Side-chain swaps in a minibinder against Cas2

The target is the bacterial CRISPR-associated endoribonuclease Cas2.

Target sequence: MLIISYDIANDKIRTKFSKFLTKYGRRIQYSVYEIQNSDRLLSVIQAEIEGTFEPQFSPADTVLIVPISLADEKKIIKYGYGANDDLDFLFIE

Starting binder sequence: SPTVEQLAQRLEEAINELRDLANRVDDPEVGARGRSMVRLSSGLLAVMKQLAETAGPEGREGTKPALRLAIDMVNSSVAAVRRAMS

This is the structural model for those sequences.
Amino acid sequence: MLIISYDIANDKIRTKFSKFLTKYGRRIQYSVYEIQNSDRLLSVIQAEIEGTFEPQFSPADTVLIVPISLADEKKIIKYGYGANDDLDFLFIE
Amino acid sequence: SPTVEQLAQRLEEAINELRDLANRVDDPEVGARGRSMVRLSSGLLAVMKQLAETAGPEGREGTKPALRLAIDMVNSSVAAVRRAMS
Repeated sequence: MLIISYDIANDKIRTKFSKFLTKYGRRIQYSVYEIQNSDRLLSVIQAEIEGTFEPQFSPADTVLIVPISLADEKKIIKYGYGANDDLDFLFIE
Repeated sequence: SPTVEQLAQRLEEAINELRDLANRVDDPEVGARGRSMVRLSSGLLAVMKQLAETAGPEGREGTKPALRLAIDMVNSSVAAVRRAMS
């Protein structure tokens, strides 16, 4: 399962992004999508974000992809502000 | 080990601190970026809480890595806003 949260300032780009995500999943909150069967679709979604949407982002625009799985440890995938870093798993006790 | 509820509470507290600082900082670009992180993280928190309520034990454990990384991400934004205010 993928959770995708985004904050895109431009209304036209935001609407196109929302419509793109609707092909693969459903909105569960404002600017948050749930996508089932995530393993195959993740590569497709990443390719579309990188090729189509990321070049159009404003400086503060951000997309987070949060994989939810207990079978494999997953990382948050971030695009836009601070996008050159993958977020690593950090346990806080 | 922290529970899902403890991690969610920590994330909520970090979001509230970021919101307050982002609304006080004079630099408009820093403020806008802080408020953007508040919106992203608030949406993620709400969804992680809902998943934890409806999931079995494995699903609840699956939300913890996302909550921990979100806490770190929000705390890094808090630190960045604080530096811009000093």

All structures and effects on binding described here are computed, not measured.

1. Does binding get worse or better when the binder's proline 65 is swapped to asparagine? Prediction: Far better than with the starting design. Pro65, in helix 3, has no lasting target contact, whereas Asn65 hydrogen-bonds to the backbone of the target's Ser69 and Leu70. Its amide probably supplies this loop with a polar partner that proline cannot. This design becomes the reference, on which later swaps are made and judged.

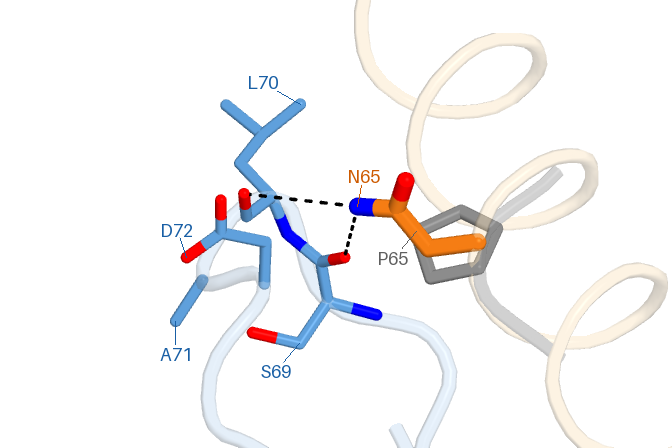
Proline 65 (gray, overlaid on the new pose) to asparagine (orange), with target residues Ser69, Leu70, Ala71 and Asp72 in blue. Dashes in these pictures mark polar contacts in a single prediction; the discussion ignores those that don't recur across predictions.

2. How do leucine 44 to histidine and methionine 73 to tyrosine look together? Prediction: Poor; binding deteriorates, and the reference stays. His44, in helix 2, adds hydrogen bonds to the target's Ser5 and Leu64, while Tyr73, in helix 3, trades target Leu64 for Lys78. However, the binder's Ser36 and Leu40 lose their hydrogen bonds to target Asp7 and Ser5. Either new ring might be displacing helix 2.

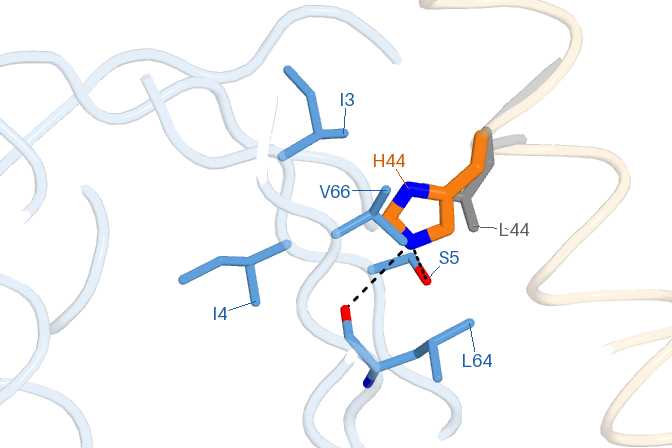
Leucine 44 to histidine, with the target's Ile3, Ile4, Ser5, Leu64 and Val66.

3. Is a design with leucine 44 to isoleucine and alanine 80 to isoleucine a weaker or stronger partner? Prediction: Apparently neither, so both swaps are dropped. Ile44 keeps leucine's contacts with the target's Ser5 and Val66. Ile80, in helix 3, reaches target Phe89 without evident benefit to the pair.

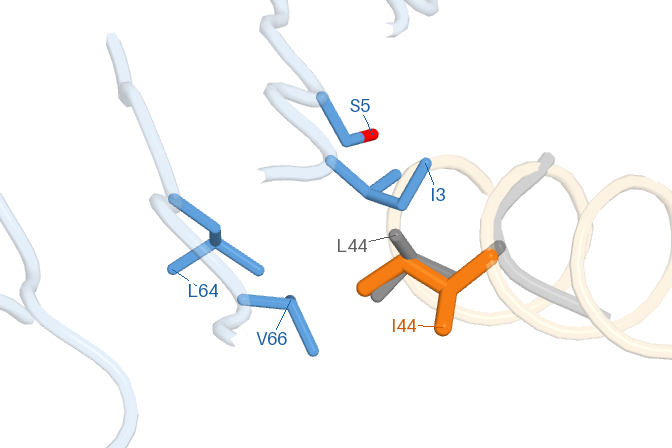
Leucine 44 to isoleucine, with the target's Ile3, Ser5, Leu64 and Val66.

4. How would you describe the impact of glycine 62 to leucine on binding? Prediction: Strongly negative, so glycine stays. Gly62, in helix 3, grazes the target's Ile68, Ser69 and Leu70. Leucine presses against them, and the binder's Asn65 loses its hydrogen bond to Leu70. The added bulk probably keeps the target loop from settling close.

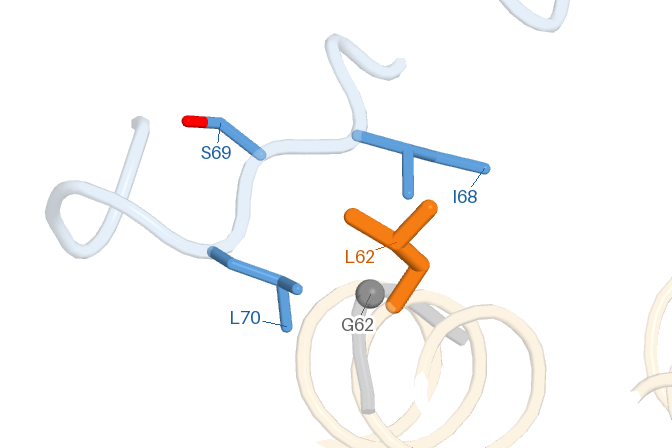
Glycine 62 to leucine, beside the target's Ile68, Ser69 and Leu70.

5. Does binding get worse or better with arginine 83 to valine? Prediction: Most likely neither, and the reference stands. Near the end of helix 3, Arg83 rests on the target's Leu90, while valine only brushes target Glu93. Arginine's contact seems dispensable.

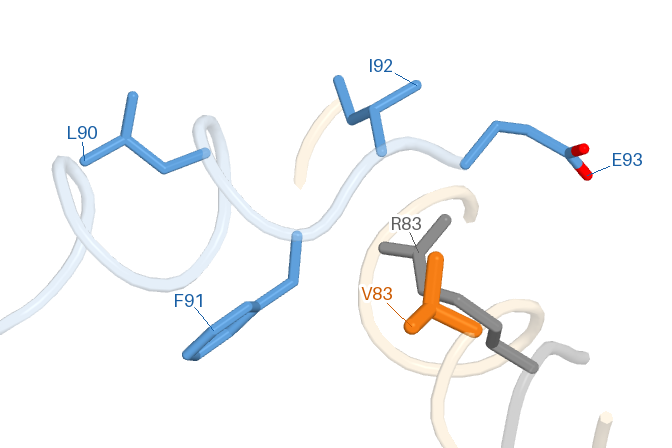
Arginine 83 to valine, with the target's Leu90, Phe91, Ile92 and Glu93.

6. How do valine 47 to leucine and serine 77 to asparagine look for binding? Prediction: Very poor; binding deteriorates sharply, and neither is kept. Leu47, in helix 2, retains the target's Ile3 and Ile28 but loses Gln29 and Val32, while Asn77, in helix 3, gains target Phe91. The binder's Leu40 also loses its backbone hydrogen bond to target Ser5. The longer leucine may push helix 2 off the target's strands, though Asn77 could also be responsible.

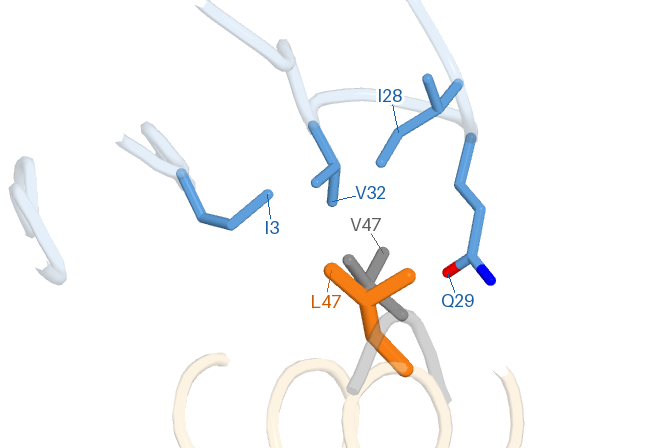
Valine 47 to leucine, with the target's Ile3, Ile28, Gln29 and Val32.

7. Does methionine 48 to glutamine make the binder a weaker or stronger partner? Prediction: Much weaker, it appears, so methionine stays. Met48, in helix 2, lightly touches the target's Val66 and Ile68, hydrophobic neighbors that may suit a polar amide badly. The new design cannot be placed reliably on the target, so this explanation is tentative.

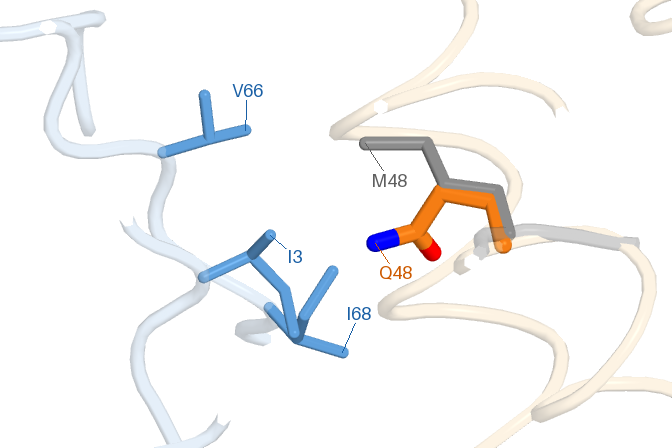
Methionine 48 to glutamine, overlaid on the earlier pose, with the target's Ile3, Val66 and Ile68.

8. What impact does methionine 37 to valine have on binding? Prediction: Strongly negative, and the swap is dropped. Neither residue contacts the target consistently, so direct contacts do not explain the result. The binder's adjacent Ser36 does lose its hydrogen bond to target Asp7, perhaps because the beta-branched valine disturbs helix 2.

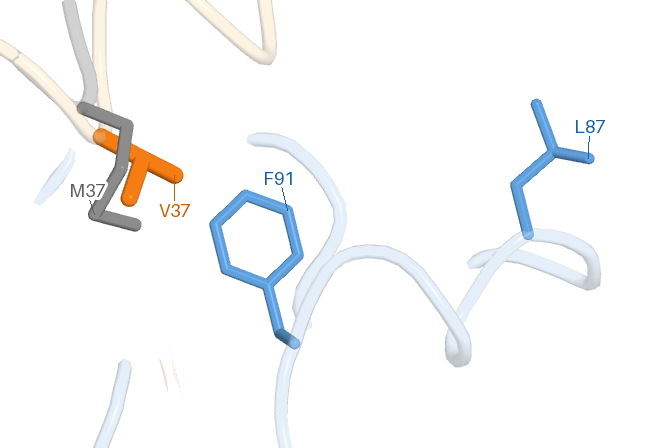
Methionine 37 to valine, with the target's Leu87 and Phe91.

9. Does binding get worse or better with glycine 59 to lysine plus alanine 70 to valine? Prediction: Better, most likely, and both helix 3 swaps enter the reference. Gly59 only skims the target's Ile68, whereas Lys59 lies against its Met1. Val70 keeps alanine's light touch on target Ile76 and adds one on Val66. Fuller packing or a steadier helix without glycine may help, but neither swap can be credited alone.

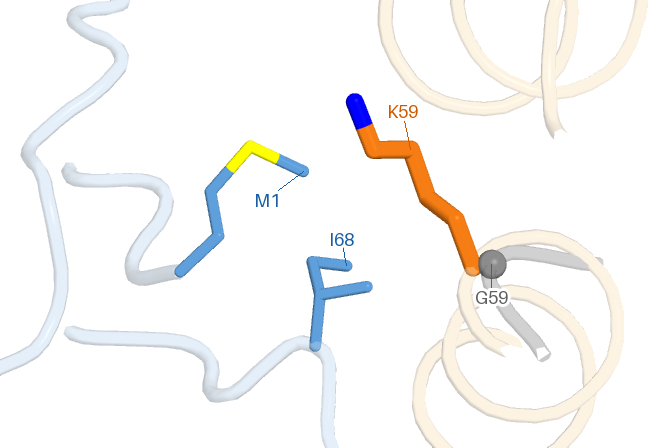
Glycine 59 to lysine, with the target's Met1 and Ile68.

10. How does valine 47 to alanine look for binding? Prediction: Promising; binding improves, making this the reference. Ala47 keeps the target's Ile28 and gives up Ile3, Gln29 and Val32. In exchange, the binder's Ala46, Leu51 and Val70 settle against target Gln29, Ile28 and Val66, respectively. A smaller side chain probably lets its neighbors sit closer.

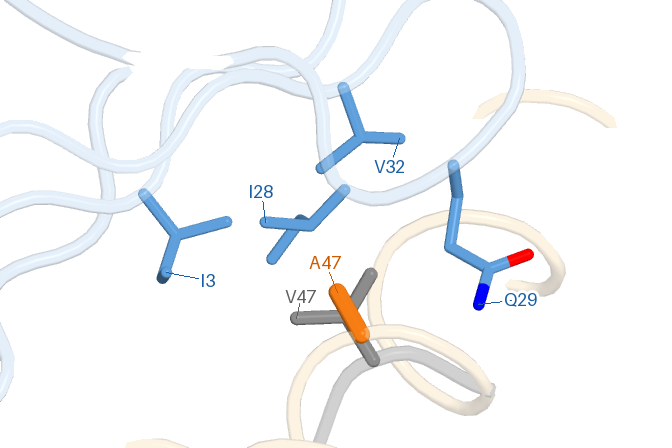
Valine 47 to alanine, with the target's Ile3, Ile28, Gln29 and Val32.

11. Is the design with glutamate 58 to arginine a weaker or stronger partner? Prediction: Apparently neither, so glutamate stays. Both side chains lean from helix 3 onto the target's Leu70, a nonpolar contact that seems indifferent to their charge.

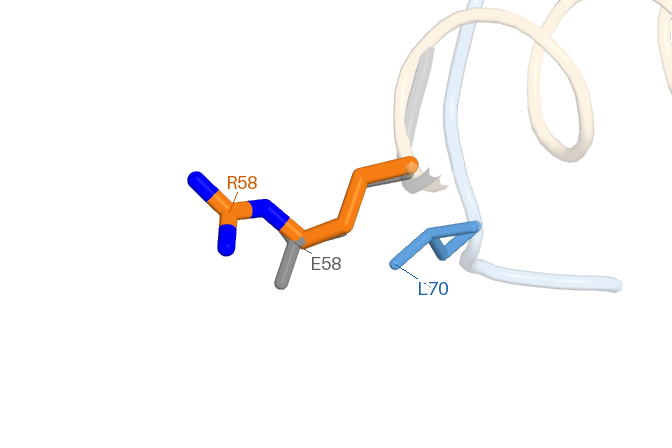
Glutamate 58 to arginine, beside the target's Leu70.

12. How would you describe the impact of leucine 44 to isoleucine on its own? Prediction: Negligible, most likely, and leucine stays. Ile44 holds the target's Ser5 but lets go of Ile3 and Val66. New contacts from the binder's Ala66 and Ala84 to target Ile68 and Phe91 may compensate.

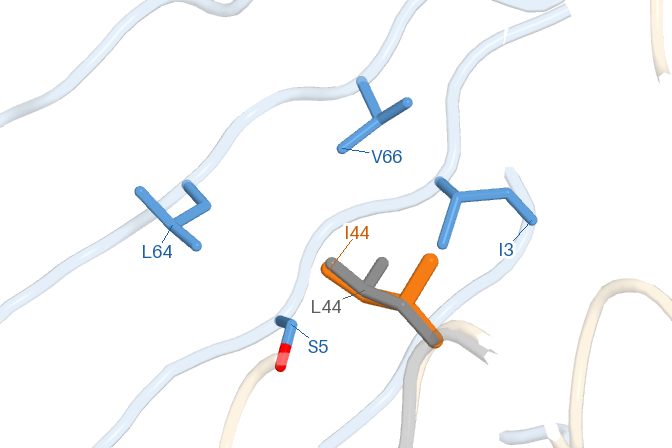
Leucine 44 to isoleucine, near the target's Ile3, Ser5, Leu64 and Val66.

13. Does binding get worse or better with valine 30 to isoleucine and lysine 59 to glutamate? Prediction: Most likely neither, so the reference holds. Ile30, in helix 2, loses valine's contact with the target's Ile92. Glu59 still meets target Met1 but sits near the like charge of its Glu34. The design seems to tolerate both drawbacks.

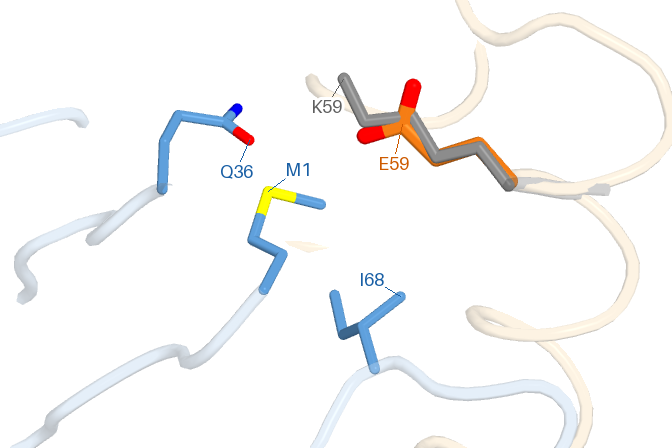
Lysine 59 to glutamate, with the target's Met1, Gln36 and Ile68.

14. How does leucine 69 to glutamine look? Prediction: Unremarkable, with binding about the same, and leucine stays. Leu69, in helix 3, nestles against the target's Pro67, Lys75 and Ile76. Glutamine leaves Pro67 but hydrogen-bonds to the target backbone at Lys74 and Ile76. Packing lost by the binder's Val70 and Met73 may cancel that gain.

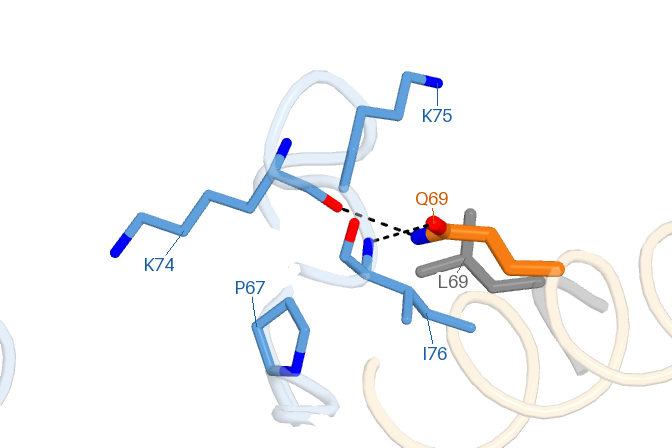
Leucine 69 to glutamine, with the target's Pro67, Lys74, Lys75 and Ile76.

15. Does lysine 59 to proline give a weaker or stronger partner? Prediction: Apparently neither, and the swap is not kept. Pro59 leaves the target's Met1 and only grazes its Ile68, suggesting that the Met1 contact is not essential.

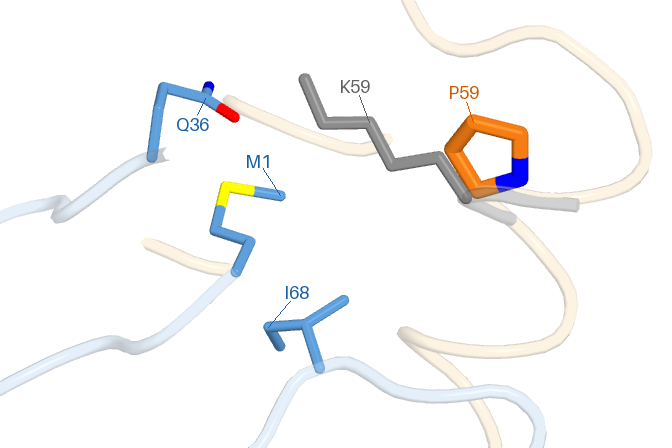
Lysine 59 to proline, with the target's Met1, Gln36 and Ile68.

16. What impact does lysine 59 to valine have on binding? Prediction: Negligible, most likely, so lysine stays. Valine also rests against the target's Met1, and neither lysine's length nor its charge seems necessary.

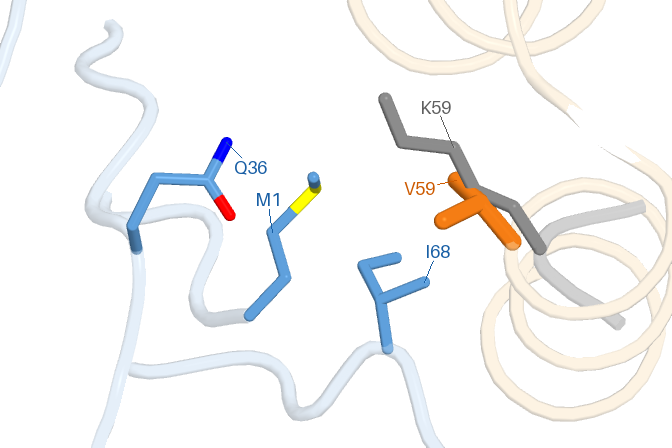
Lysine 59 to valine, with the target's Met1, Gln36 and Ile68.

17. Does binding get worse or better with glutamate 58 to glycine and arginine 83 to proline? Prediction: Most likely neither, leaving the reference unchanged. Gly58 gives up most of glutamate's contact with the target's Leu70, and binder position 83 has no stable contact before or after. Both positions appear peripheral.

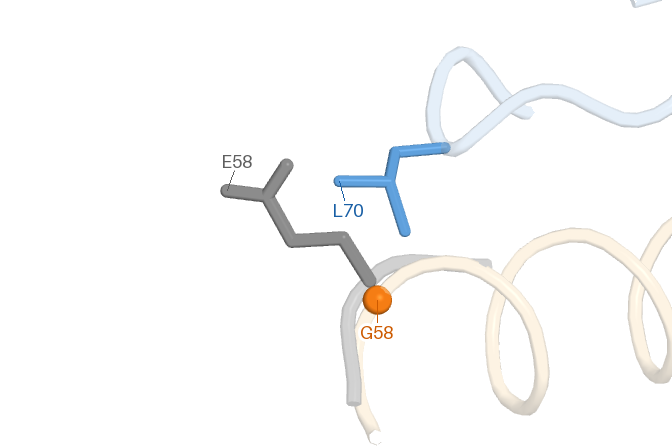
Glutamate 58 to glycine, beside the target's Leu70.

The best overall is design 10, predicted to bind far better than the start. It carries proline 65 to asparagine, glycine 59 to lysine, alanine 70 to valine and valine 47 to alanine.

Final sequence: SPTVEQLAQRLEEAINELRDLANRVDDPEVGARGRSMVRLSSGLLAAMKQLAETAGPEKREGTKNALRLVIDMVNSSVAAVRRAMS

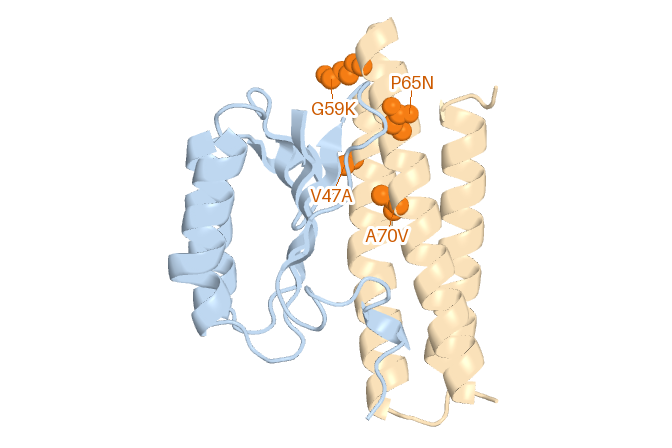
The final complex, with the target pale blue, the binder pale orange and side chains that differ from the start as orange spheres.

The predictions favor a binder whose helix 2 lies close against the target's strands. Binder Ser36 and Arg39 give target Asp7 a hydrogen bond and a salt bridge, and the backbone of binder Leu40 bonds to target Ser5. The binder's Leu40, Leu44, Met48 and Leu51 cover a hydrophobic surface that includes target Ile3, Ile28, Leu64, Val66 and Ile68. On helix 3, the predictions favor asparagine at 65, bonded to the target backbone at Ser69 and Leu70, and Lys59 with Val70 as a pair.

Elsewhere in the binder, they favor small residues at 47 (alanine) and 62 (glycine), methionine at 37 and 48, and leucine or isoleucine at 44. Position 69 accepts leucine or glutamine, and 58, 59 and 83 tolerate varied side chains. The predictions argue against bulk at 62, glutamine at 48, valine at 37, and the pairs His44 with Tyr73 and Leu47 with Asn77. In these models, added contacts tend not to pay when existing hydrogen bonds are lost with them.